What an Antibody Needs to Hold an Antirestriction Protein from Streptococcus

The target is an antirestriction protein from Streptococcus, and the binder is an antibody Fv. Every structure and outcome below is computed, scored at the modelled interface, and none is measured.

Target sequence: MEIIATIRDLRIGQDRTVVFPVTKAKVRRLFGLAEDEELHCEIVDSNLKLIKSQDDIGLISTFAELVGAVDEDLVIAVHEVTGYTIRDFVGYGFDFDECSLLPEVTTKRDLGEYWVDAIG

Starting binder, heavy then light chain: VH: QVQLVQSGAEVKKPGSSVKVSCRASGGNLRRRYLSWVRQAPGQGLEWMGGISLGSGTAHYAQKFQGRVTITADASTSTAYMELSSLRSEDTAVYYCARVLPLYFPDDDDSAMYMLYWGQGTLVTVSS VL: AIRMTQSPSSVSASVGDRVTITCRASQSVSDNLAWYQQKPGKAPKLLIYSASTLDSGVPSRFSGSGSGTDFTLTISSLQPEDFATYYCQQSRGNTITFGPGTKVDIK

This is the structural model for those sequences.
């Protein structure tokens, strides 16, 4: 899936919509900031609800790499079953290639049993 | 939930080598990186190197280049650190740690933070 | 190689005090900086990464700031369980360097 989010620079009140992954150097350039200038940013919108406003740009970029070839519906289903945040997915090194979305799974219990086996 | 279990304490003579193991619980190793950090008694933390568990590619701190070998066995989810030509100043607790890698696609520089730590392995080098 | 310094080397403080620890890099590390807490006989624990991002489960009384060469860790209201040594760590470049540590003693 592709990760798209709107980043707000809290000091100047400007928004930029970007496709992840991005480097912090690129984000600084988008806001006209110096190379070493401290970022005071938050995520104000994204195409994926599990991305939180305070998530680190580097973490989001790493997650975007992790899910780049993964179907969006699978990412959402795994999140709903596990409760994993993007920090959890990246920190565990979660492997979506060992998972599949069952066409007829309609309950949390069915997804939970499937994802537990894949994670373990 | 994530556990790193290291091999037991060792007592070694100067000039010998030591091989410390670190077994990671759970999961596929393809997207995981392990790092080795040591701490001499009463001293700070010192990074030694690390390994990508998926590719088997190792990186070493310059200080340890030539004396340290870091390897991994994906089938057992185990990484190894071997330090040769031991001296008394190599007496330390040796930690393995799973890394939180942050991606930087246009740069060889990856941010590497030590997220989950093993219990530590004391290596004592004495004559 | 990037050298890291920390200040102060130690501090004694009372429960409820605000404690500030500084870390300086010999050259820019952007925001590629982490803070760790280590209690005696235990492995270090990650508190903050990317200079200011709190790791999961870390109490909100901890905060980090800075970019480039100068960084701070702040404990807004010191608790008895915060007695520990705190290390900063940079990871920019092909090397990782820890600061020498700051020991926080509770009165």
């Amino acid at each position: 899936m592709e990760i798209i989010a709107t980043i707000r620079d809290l000091r100047i009140g400007q928004d930029r919509t970007v496709v992840f992954p991005v480097t912090k150097a690129k984000v600084r350039r988008l806001f006209g900031l110096a190379e070493d200038e401290e970022l005071h940013c938050e995520i104000v919108d994204s195409n994926l609800k599990l991305i939180k406003s305070q998530d680190d740009i580097g973490l989001i970029s790493t997650f975007a790499e992790l899910v780049g070839a993964v179907d969006e519906d699978l990412v959402i289903a795994v999140h709903e079953v596990t409760g994993y945040t993007i920090r959890d997915f990246v920190g565990y090194g979660f492997d979506f290639d060992e998972c599949s979305l069952l066409p007829e799974v309609t309950t949390k219990r069915d997804l939970g049993e499937y994802w537990v086996d894949a994670i373990g | 939930q994530v556990q790193l279990v290291q091999s037991g304490a060792e007592v070694k003579k100067p000039g010998s080598s030591v091989k410390v193991s670190c077994r990671a619980s759970g999961g596929n190793l393809r997207r995981r990186y392990l790092s080795w950090v040591r701490q001499a008694p009463g001293q700070g933390l010192e990074w030694m190197g690390g390994i990508s568990l998926g590719s088997g590619t190792a990186h070493y701190a310059q200080k340890f280049q030539g004396r340290v070998t870091i390897t991994a066995d994906a089938s057992t989810s185990t990484a190894y650190m071997e330090l040769s030509s031991l001296r008394s100043e190599d007496t330390a607790v040796y930690y393995c740690a799973r890394v939180l890698p942050l991606y930087f696609p246009d740069d060889d520089d990856s941010a590497m933070y030590m997220l989950y730590w093993g219990q530590g392995t004391l290596v004592t080098v004495s004559s | 190689a990037i050298r890291m310094t920390q200040s102060p080397s130690s501090v004694s403080a009372s429960v409820g005090d605000r404690v500030t620890i500084t870390c300086r890099a010999s050259q820019s590390v952007s925001d590629n900086l982490a803070w760790y807490q280590q209690k005696p006989g235990k492995a270090p624990k990650l508190l903050i990464y990317s200079a200011s991002t709190l790791d999961s489960g870390v109490p909100s009384r901890f905060s980090g700031s800075g970019s480039g060469t100068d960084f701070t860790l702040t404990i807004s209201s010191l608790q008895p369980e915060d007695f520990a040594t705190y290390y900063c760590q940079q990871s920019r470049g092909n090397t990782i360097t820890f600061g020498p540590g700051t020991k926080v003693d509770i009165k």

The prefixes H: and L: mark the binder's heavy and light chains; residues without a prefix belong to the target. Numbering runs sequentially along each chain, not by an antibody scheme.

The site combines helices with the loops beside them. It offers basic residues (Lys24, Arg28, Arg87), acidic ones (Asp36, Asp56, Asp95, Asp97, Glu98) and less polar surface around Pro21, Leu59, Val90 and Tyr92. In the starting model the heavy chain's third loop lies along the less polar part, H:Arg31 pairs with Asp95, and the light chain pairs L:Asp31 with Lys24 and L:Asp55 with Arg87. The starting binder is the first reference; a mutant predicted to be better replaces it.

1. H:Arg30 sits in the first heavy loop, only grazing Asp95, while L:Ser50, in the second light loop, hydrogen-bonds to Asp56. Were the binder to carry H:R30K/L:S50H, how would it fare against the target relative to the reference? Prediction: Likely far worse than the reference, which stays. The mutant has no reliable placement, so there are no new contacts to read. Histidine is bulkier than serine, which may matter at L:50, but the two changes cannot be separated.

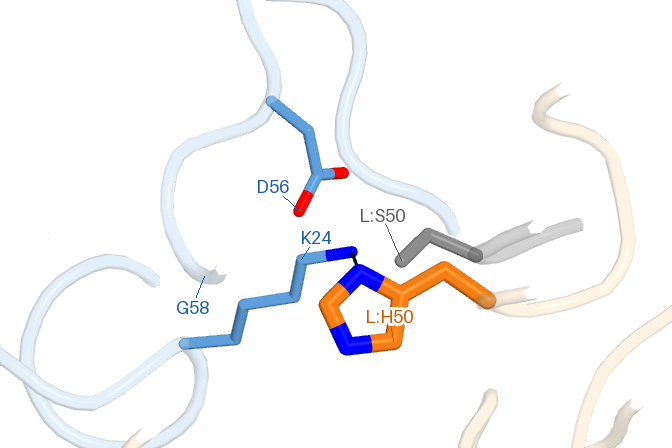
Close-up of the change L:S50H near target residues Lys24, Asp56 and Gly58, with the old side chain gray, the new one orange and the target's residues blue. In every panel, a dashed line is a polar contact in that particular model; some don't hold up in repeat predictions, and the text doesn't count them.

2. H:Asn28 lies close to Asp95 and Glu98 without firm contact. H:Tyr103, in the third heavy loop, packs against Pro21, Ser61, Thr62 and Glu65, and its backbone bonds to Thr62. Would you expect H:N28S/Y103H to help this binder engage the target? Prediction: Yes, it should help, and this mutant becomes the reference. H:Ser28 now makes a backbone hydrogen bond to Asp117 and packs there. H:His103 gives up the tyrosine's packing but keeps the backbone bond to Thr62. The new bond at H:28 may contribute, though the pair is tested only together.

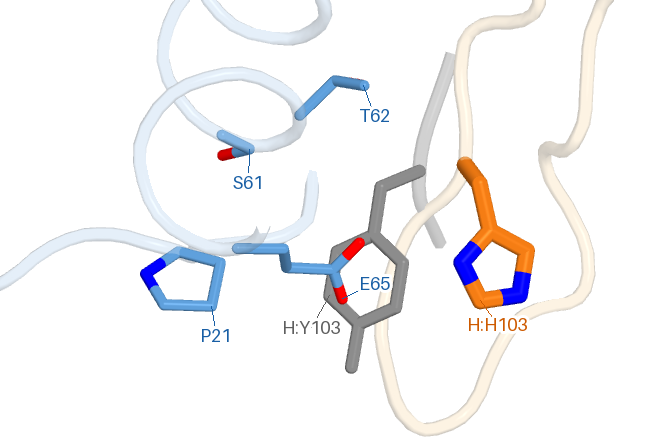
Close-up of the change H:Y103H near target residues Pro21, Ser61, Thr62 and Glu65.

3. H:Leu100 packs on Val90, and L:Asp55 forms a salt bridge with Arg87. I would be grateful to learn whether the H:L100S/L:D55N mutant is expected to keep, gain or lose binding to the target. Prediction: Likely to lose binding, by a large margin; the reference stands. The whole pose shifts. H:Ser100 merely grazes Thr62, L:Asn55 scarcely meets Arg87, and H:Arg30 loses a salt bridge with Asp95. A likely reason is that small, polar serine and uncharged asparagine cannot replace a greasy contact and a charge pair, but the shares are unknown.

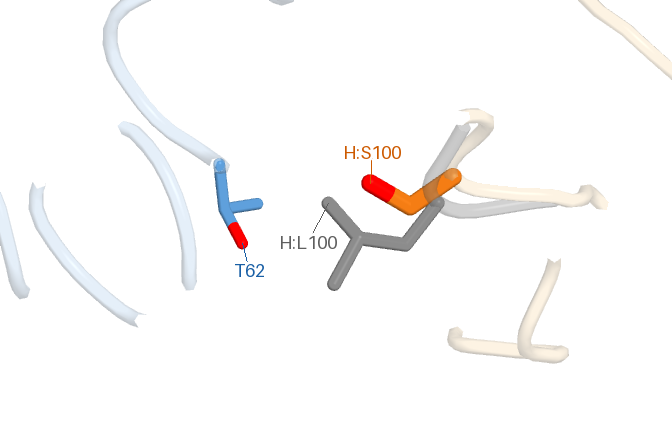
Close-up of the change H:L100S near target residue Thr62, with the old binder laid onto the new pose.

4. H:Arg32 hydrogen-bonds to the backbone of Tyr92, H:Pro101 lies lightly against Thr62 and Val90, and H:Tyr116 hydrogen-bonds to Arg87 and packs on Tyr92. Could you give me your best estimate of whether H:R32W/P101V/Y116D strengthens, weakens or preserves binding to the target? Prediction: Strengthens, by this estimate, and the mutant is the new reference. H:Trp32 keeps the bond to Tyr92's backbone, H:Val101 touches as lightly as the proline did, and H:Asp116 has no steady contact. H:Arg98 now packs on Tyr92 instead of bonding to its backbone. These contacts do not explain the gain.

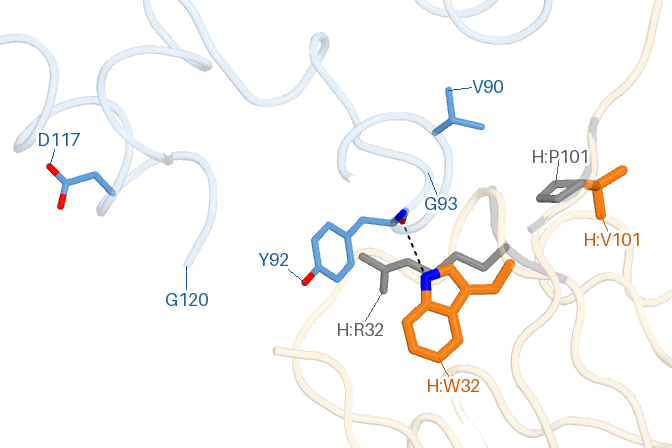
Close-up of the changes H:R32W and H:P101V near target residues Val90, Tyr92, Gly93, Asp117 and Gly120.

5. H:His103 holds Thr62 through its backbone, and H:Asp116 touches nothing steadily. In terms of binding, is the H:H103D/D116Y mutant an improvement or a regression over the reference? Prediction: A regression, so the reference is unchanged. H:Tyr116 does hydrogen-bond to Arg87, but H:Asp103 only brushes Thr62 and Glu65. Losing the backbone bond at H:103 may account for part of the drop.

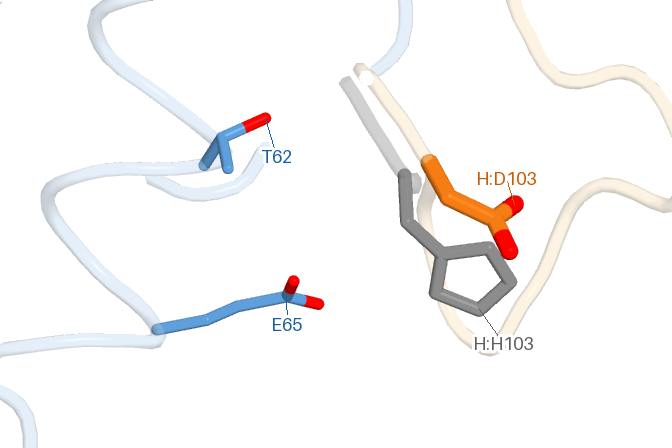
Close-up of the change H:H103D near target residues Thr62 and Glu65.

6. H:Trp32 hydrogen-bonds to the backbone of Tyr92, and L:Ser50 to Asp56. Should H:W32I/L:S50L be avoided? Prediction: Yes, expected binding drops sharply, and the reference remains. No dependable pose emerges, so contacts cannot be compared. Neither isoleucine nor leucine has a side chain that can hydrogen-bond, which may be the trouble at one site or both.

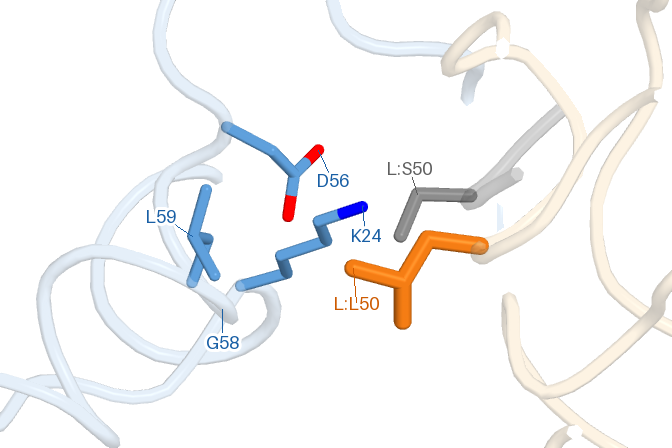
Close-up of the change L:S50L near target residues Lys24, Asp56, Gly58 and Leu59.

7. Here H:Trp32, with its bond to Tyr92's backbone, changes again, this time alongside the contact-free H:Asp116. Were the binder to carry H:W32I/D116Y, how would it fare against the target relative to the reference? Prediction: Likely on par with the reference, which is kept. H:Ile32 has no steady contact, while H:Tyr116 hydrogen-bonds to Arg87 and packs on Tyr92. The polar, aromatic tyrosine may make up for the lost tryptophan, though other contacts shift too.

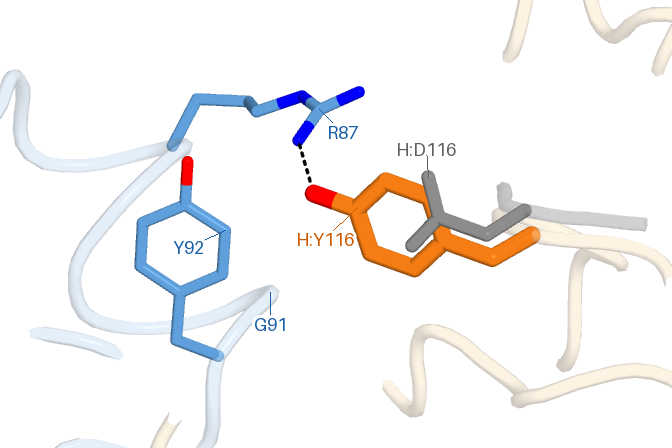
Close-up of the change H:D116Y near target residues Arg87, Gly91 and Tyr92.

8. H:Phe104 packs on Thr23, Gly58 and Ser61, and L:Asp55 pairs with Arg87. Would you expect H:F104L/L:D55N to help this binder engage the target? Prediction: No, it should hinder engagement; the reference holds. H:Leu104 only skims Gly58, Ser61 and Glu65, and L:Asn55 keeps a hydrogen bond to Arg87 without the charge pairing. H:Arg30 gains a salt bridge with Glu98, evidently not enough to compensate. Leucine's smaller, non-aromatic side chain probably covers less surface, but either change could be responsible.

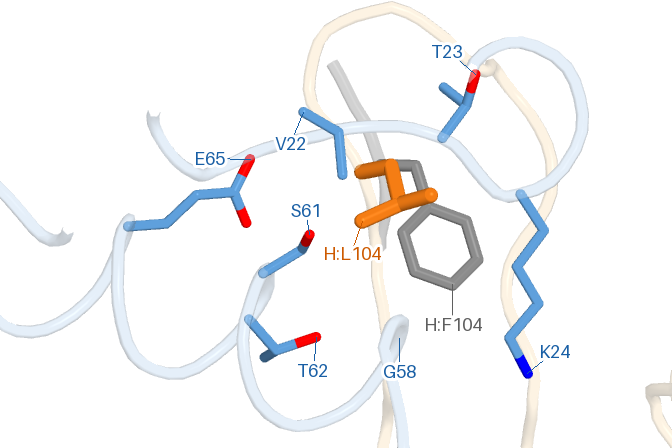
Close-up of the change H:F104L near target residues Val22, Thr23, Lys24, Gly58, Ser61, Thr62 and Glu65.

9. H:Arg30 forms salt bridges with Asp95 and Asp97, H:His103 bonds to Thr62 through its backbone, and H:Phe104 packs on Thr23, Gly58 and Ser61. I would be grateful to learn whether the H:R30K/H103D/F104D mutant is expected to keep, gain or lose binding to the target. Prediction: Likely to lose binding, leaving the reference in place. H:Lys30 still pairs with acidic residues, now Asp95 and Glu98, and H:Asp103 keeps its backbone bond despite sitting near the like-charged Glu65. H:Asp104 barely reaches Thr23. Swapping a large aromatic for a small charged residue is a plausible cause, though not an isolated one.

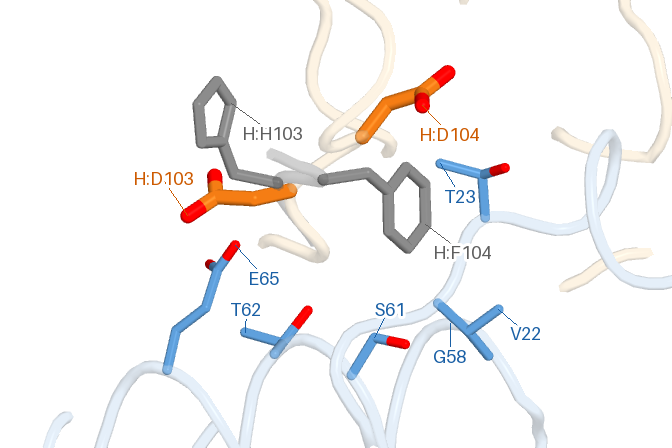
Close-up of the changes H:F104D and H:H103D near target residues Val22, Thr23, Gly58, Ser61, Thr62 and Glu65.

10. H:Arg30 has its salt bridges with Asp95 and Asp97, and H:Leu100 packs on Val90. Could you give me your best estimate of whether H:R30F/L100V strengthens, weakens or preserves binding to the target? Prediction: Weakens, by this estimate; the reference carries on. H:Phe30 packs on Asp95, H:Val100 packs on Gly91 instead of Val90, and H:Trp32 loses its bond to Tyr92's backbone. Phenylalanine has no charge to offer an acidic patch, which may be part of the reason.

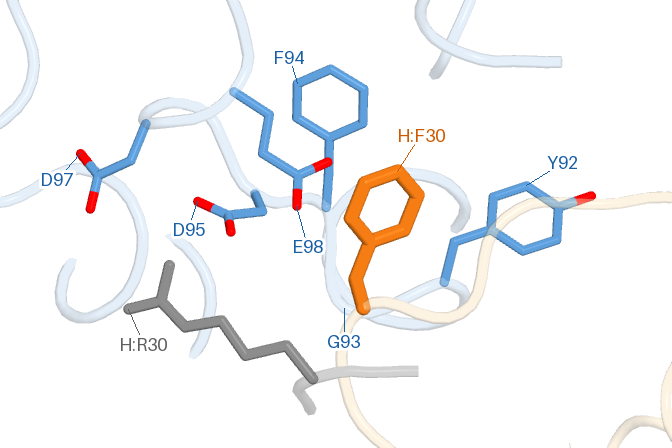
Close-up of the change H:R30F near target residues Tyr92, Gly93, Phe94, Asp95, Asp97 and Glu98.

11. H:His103 bonds to Thr62 through its backbone, and H:Ser110, further along the same loop, has no steady contact. In terms of binding, is the H:H103D/S110P mutant an improvement or a regression over the reference? Prediction: An improvement, and it becomes the reference. H:Asp103 keeps the backbone bond, and H:Pro110 still touches nothing. Elsewhere H:Arg31 gains a salt bridge with Asp95, H:Phe104 packs on Val22 and H:Pro105 on Glu65. Those gains fit the result, but which change brings them about is unclear.

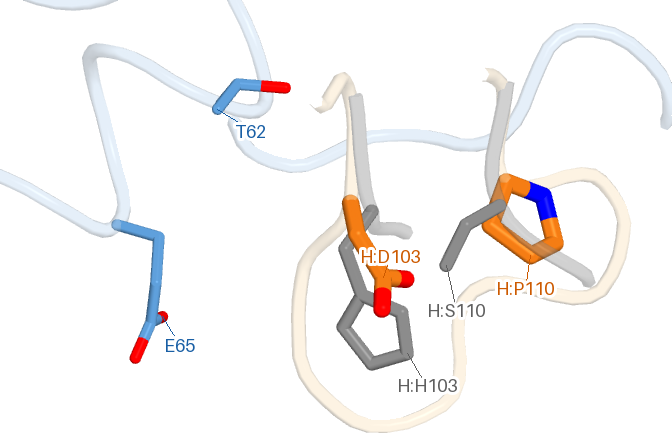
Close-up of the changes H:H103D and H:S110P near target residues Thr62 and Glu65.

12. H:Ser28 sits lightly near Tyr92, Gly93, Asp95 and Glu98; H:Arg31 packs on Gly93 and Asp95 and pairs with Asp95; L:Ser50 hydrogen-bonds to Asp56 and packs on it. Should H:S28D/R31Q/L:S50T be avoided? Prediction: Yes, modelled binding drops, and the reference stays. H:Asp28 has no steady contact, H:Gln31 keeps only Gly93, and L:Thr50 retains both contacts with Asp56. The heavy-chain changes remove a positive charge and add a negative one beside an acidic patch, a likely handicap.

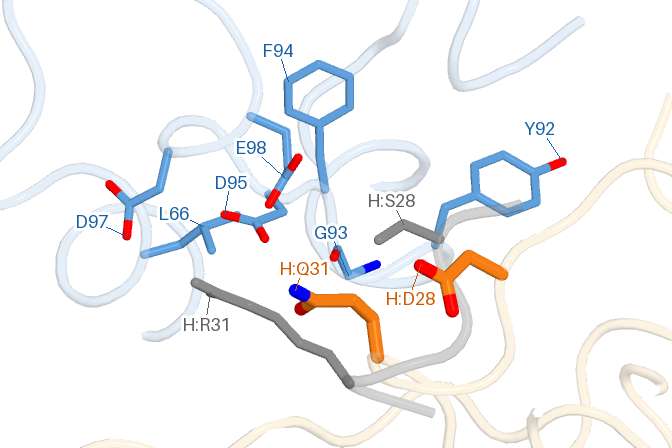
Close-up of the changes H:R31Q and H:S28D near target residues Leu66, Tyr92, Gly93, Phe94, Asp95, Asp97 and Glu98.

13. H:Ser28 and L:Ser50 have the same contacts as before. Were the binder to carry H:S28T/L:S50N, how would it fare against the target relative to the reference? Prediction: Likely worse than the reference, which is retained. H:Thr28 only grazes Tyr114, while L:Asn50 still bonds to Asp56 and packs on it. Nothing in these contacts clearly explains the loss.

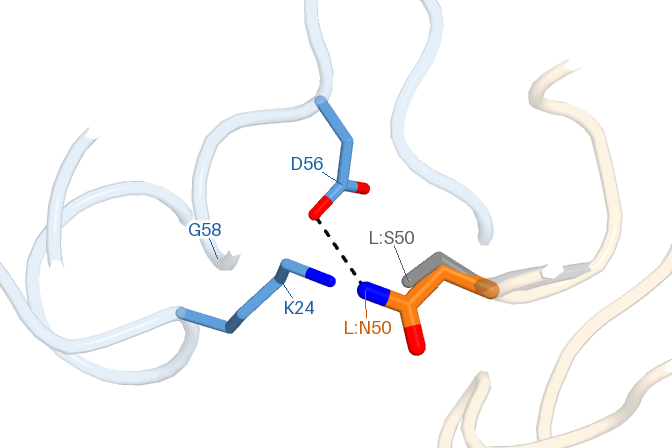
Close-up of the change L:S50N near target residues Lys24, Asp56 and Gly58.

14. Neither H:Leu53, in the second heavy loop, nor H:Asp116 has a steady contact. Would you expect H:L53I/D116Y to help this binder engage the target? Prediction: No, engagement seems unaffected, so the reference does not move. H:Ile53 remains out of contact. H:Tyr116 hydrogen-bonds to Arg87, but H:Arg98 no longer packs on Tyr92, so gain and loss may roughly cancel.

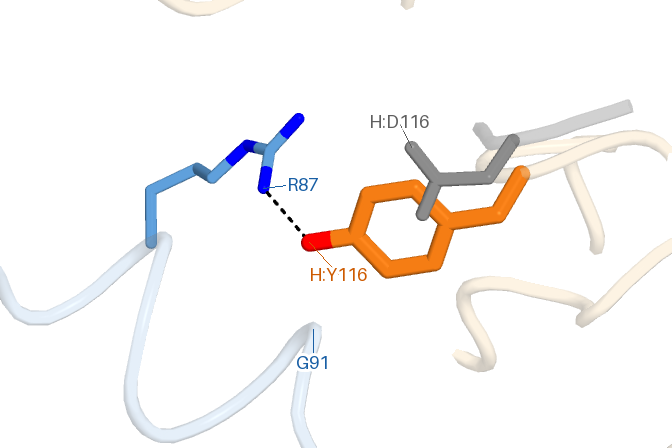
Close-up of the change H:D116Y near target residues Arg87 and Gly91.

15. H:Gly27 touches nothing steadily, while L:Ser50 bonds to Asp56 and packs on it. I would be grateful to learn whether the H:G27P/L:S50K mutant is expected to keep, gain or lose binding to the target. Prediction: Likely to lose binding, and heavily; the reference persists. The model finds no convincing pose. Lysine's charge might seem to suit Asp56, but its length, or the rigid proline at H:27, may be the obstacle; the contacts cannot say.

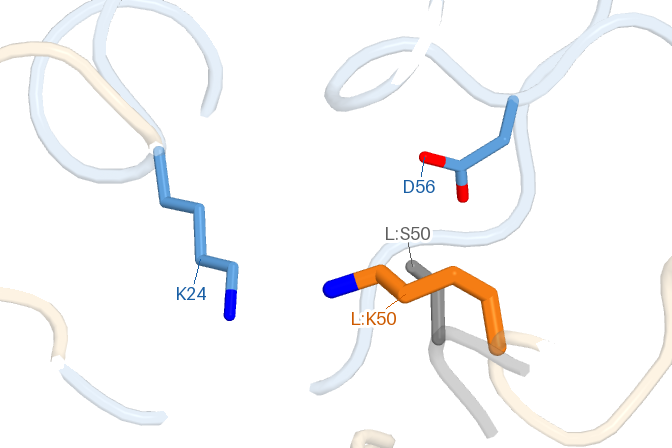
Close-up of the change L:S50K near target residues Lys24 and Asp56.

16. H:Gly27 is again without contact, and H:Leu115 packs on Arg87. Could you give me your best estimate of whether H:G27T/L115T strengthens, weakens or preserves binding to the target? Prediction: Preserves it, by this estimate, and the reference is unchanged. H:Thr27 packs on Tyr92 and Ile119, and H:Thr115 still packs on Arg87. The added contacts bring no predicted advantage, for reasons the model does not show.

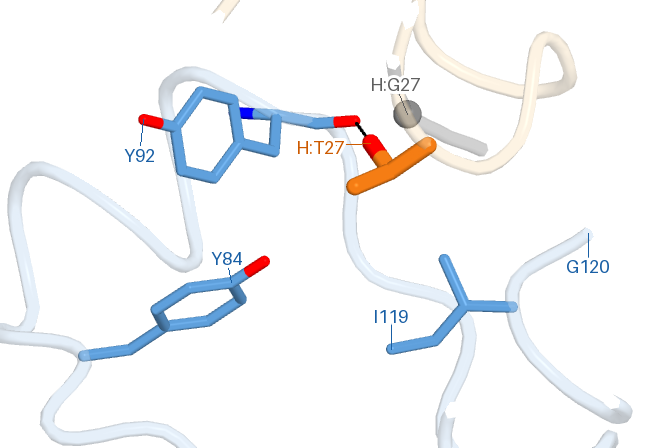
Close-up of the change H:G27T near target residues Tyr84, Tyr92, Ile119 and Gly120.

The overall best is therefore the mutant from question 11, which carries H:N28S/R32W/P101V/Y103D/S110P/Y116D relative to the start and is predicted to be far better than it.

Final binder, heavy then light chain: VH: QVQLVQSGAEVKKPGSSVKVSCRASGGSLRRWYLSWVRQAPGQGLEWMGGISLGSGTAHYAQKFQGRVTITADASTSTAYMELSSLRSEDTAVYYCARVLVLDFPDDDDPAMYMLDWGQGTLVTVSS VL: AIRMTQSPSSVSASVGDRVTITCRASQSVSDNLAWYQQKPGKAPKLLIYSASTLDSGVPSRFSGSGSGTDFTLTISSLQPEDFATYYCQQSRGNTITFGPGTKVDIK

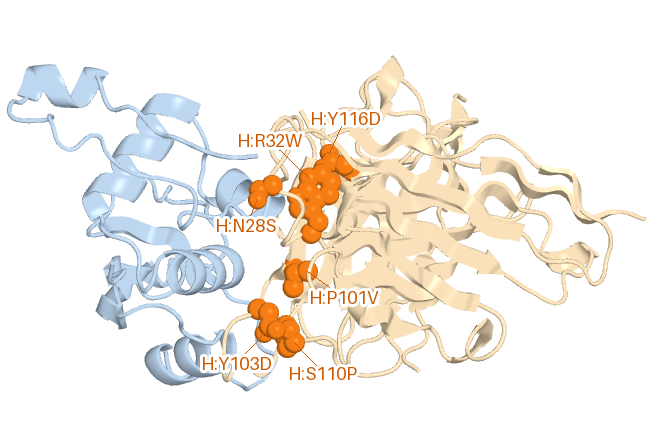
The whole final complex, with the target pale blue, the binder pale orange, and the side chains that differ from the start shown as orange spheres.

What does this target want from a binder? The predictions favor positive charge facing Asp95, Asp97 and Glu98. H:Arg31 supplies it in the final model, and mutants that alter H:Arg30 or H:Arg31 all fare worse, though always with other changes. They also favor a large aromatic at H:104, where leucine and aspartate both appear in weaker mutants, and leucine at H:100 against Val90.

At H:103 the backbone bond to Thr62 seems to matter more than the side chain: tyrosine, histidine and aspartate can all hold it, and aspartate fares poorly in one mutant that loses it. Keeping it is not sufficient, as question 9 shows.

On the light chain, the predictions favor acidic L:Asp55 facing Arg87 and small L:Ser50 facing Asp56. Histidine, leucine, threonine, asparagine and lysine at L:50 all appear in losing mutants, even where the contacts with Asp56 survive, but none is tested alone. L:Asp31, paired with Lys24, is never varied.

Some positions look more forgiving. Tyrosine at H:116 regains Arg87 without any predicted gain, and H:27 and H:115 accept threonine together. The things to avoid are losing positive charge near the acidic patch, shrinking H:Phe104, and replacing L:Ser50; a new contact alone is no promise of better predicted binding.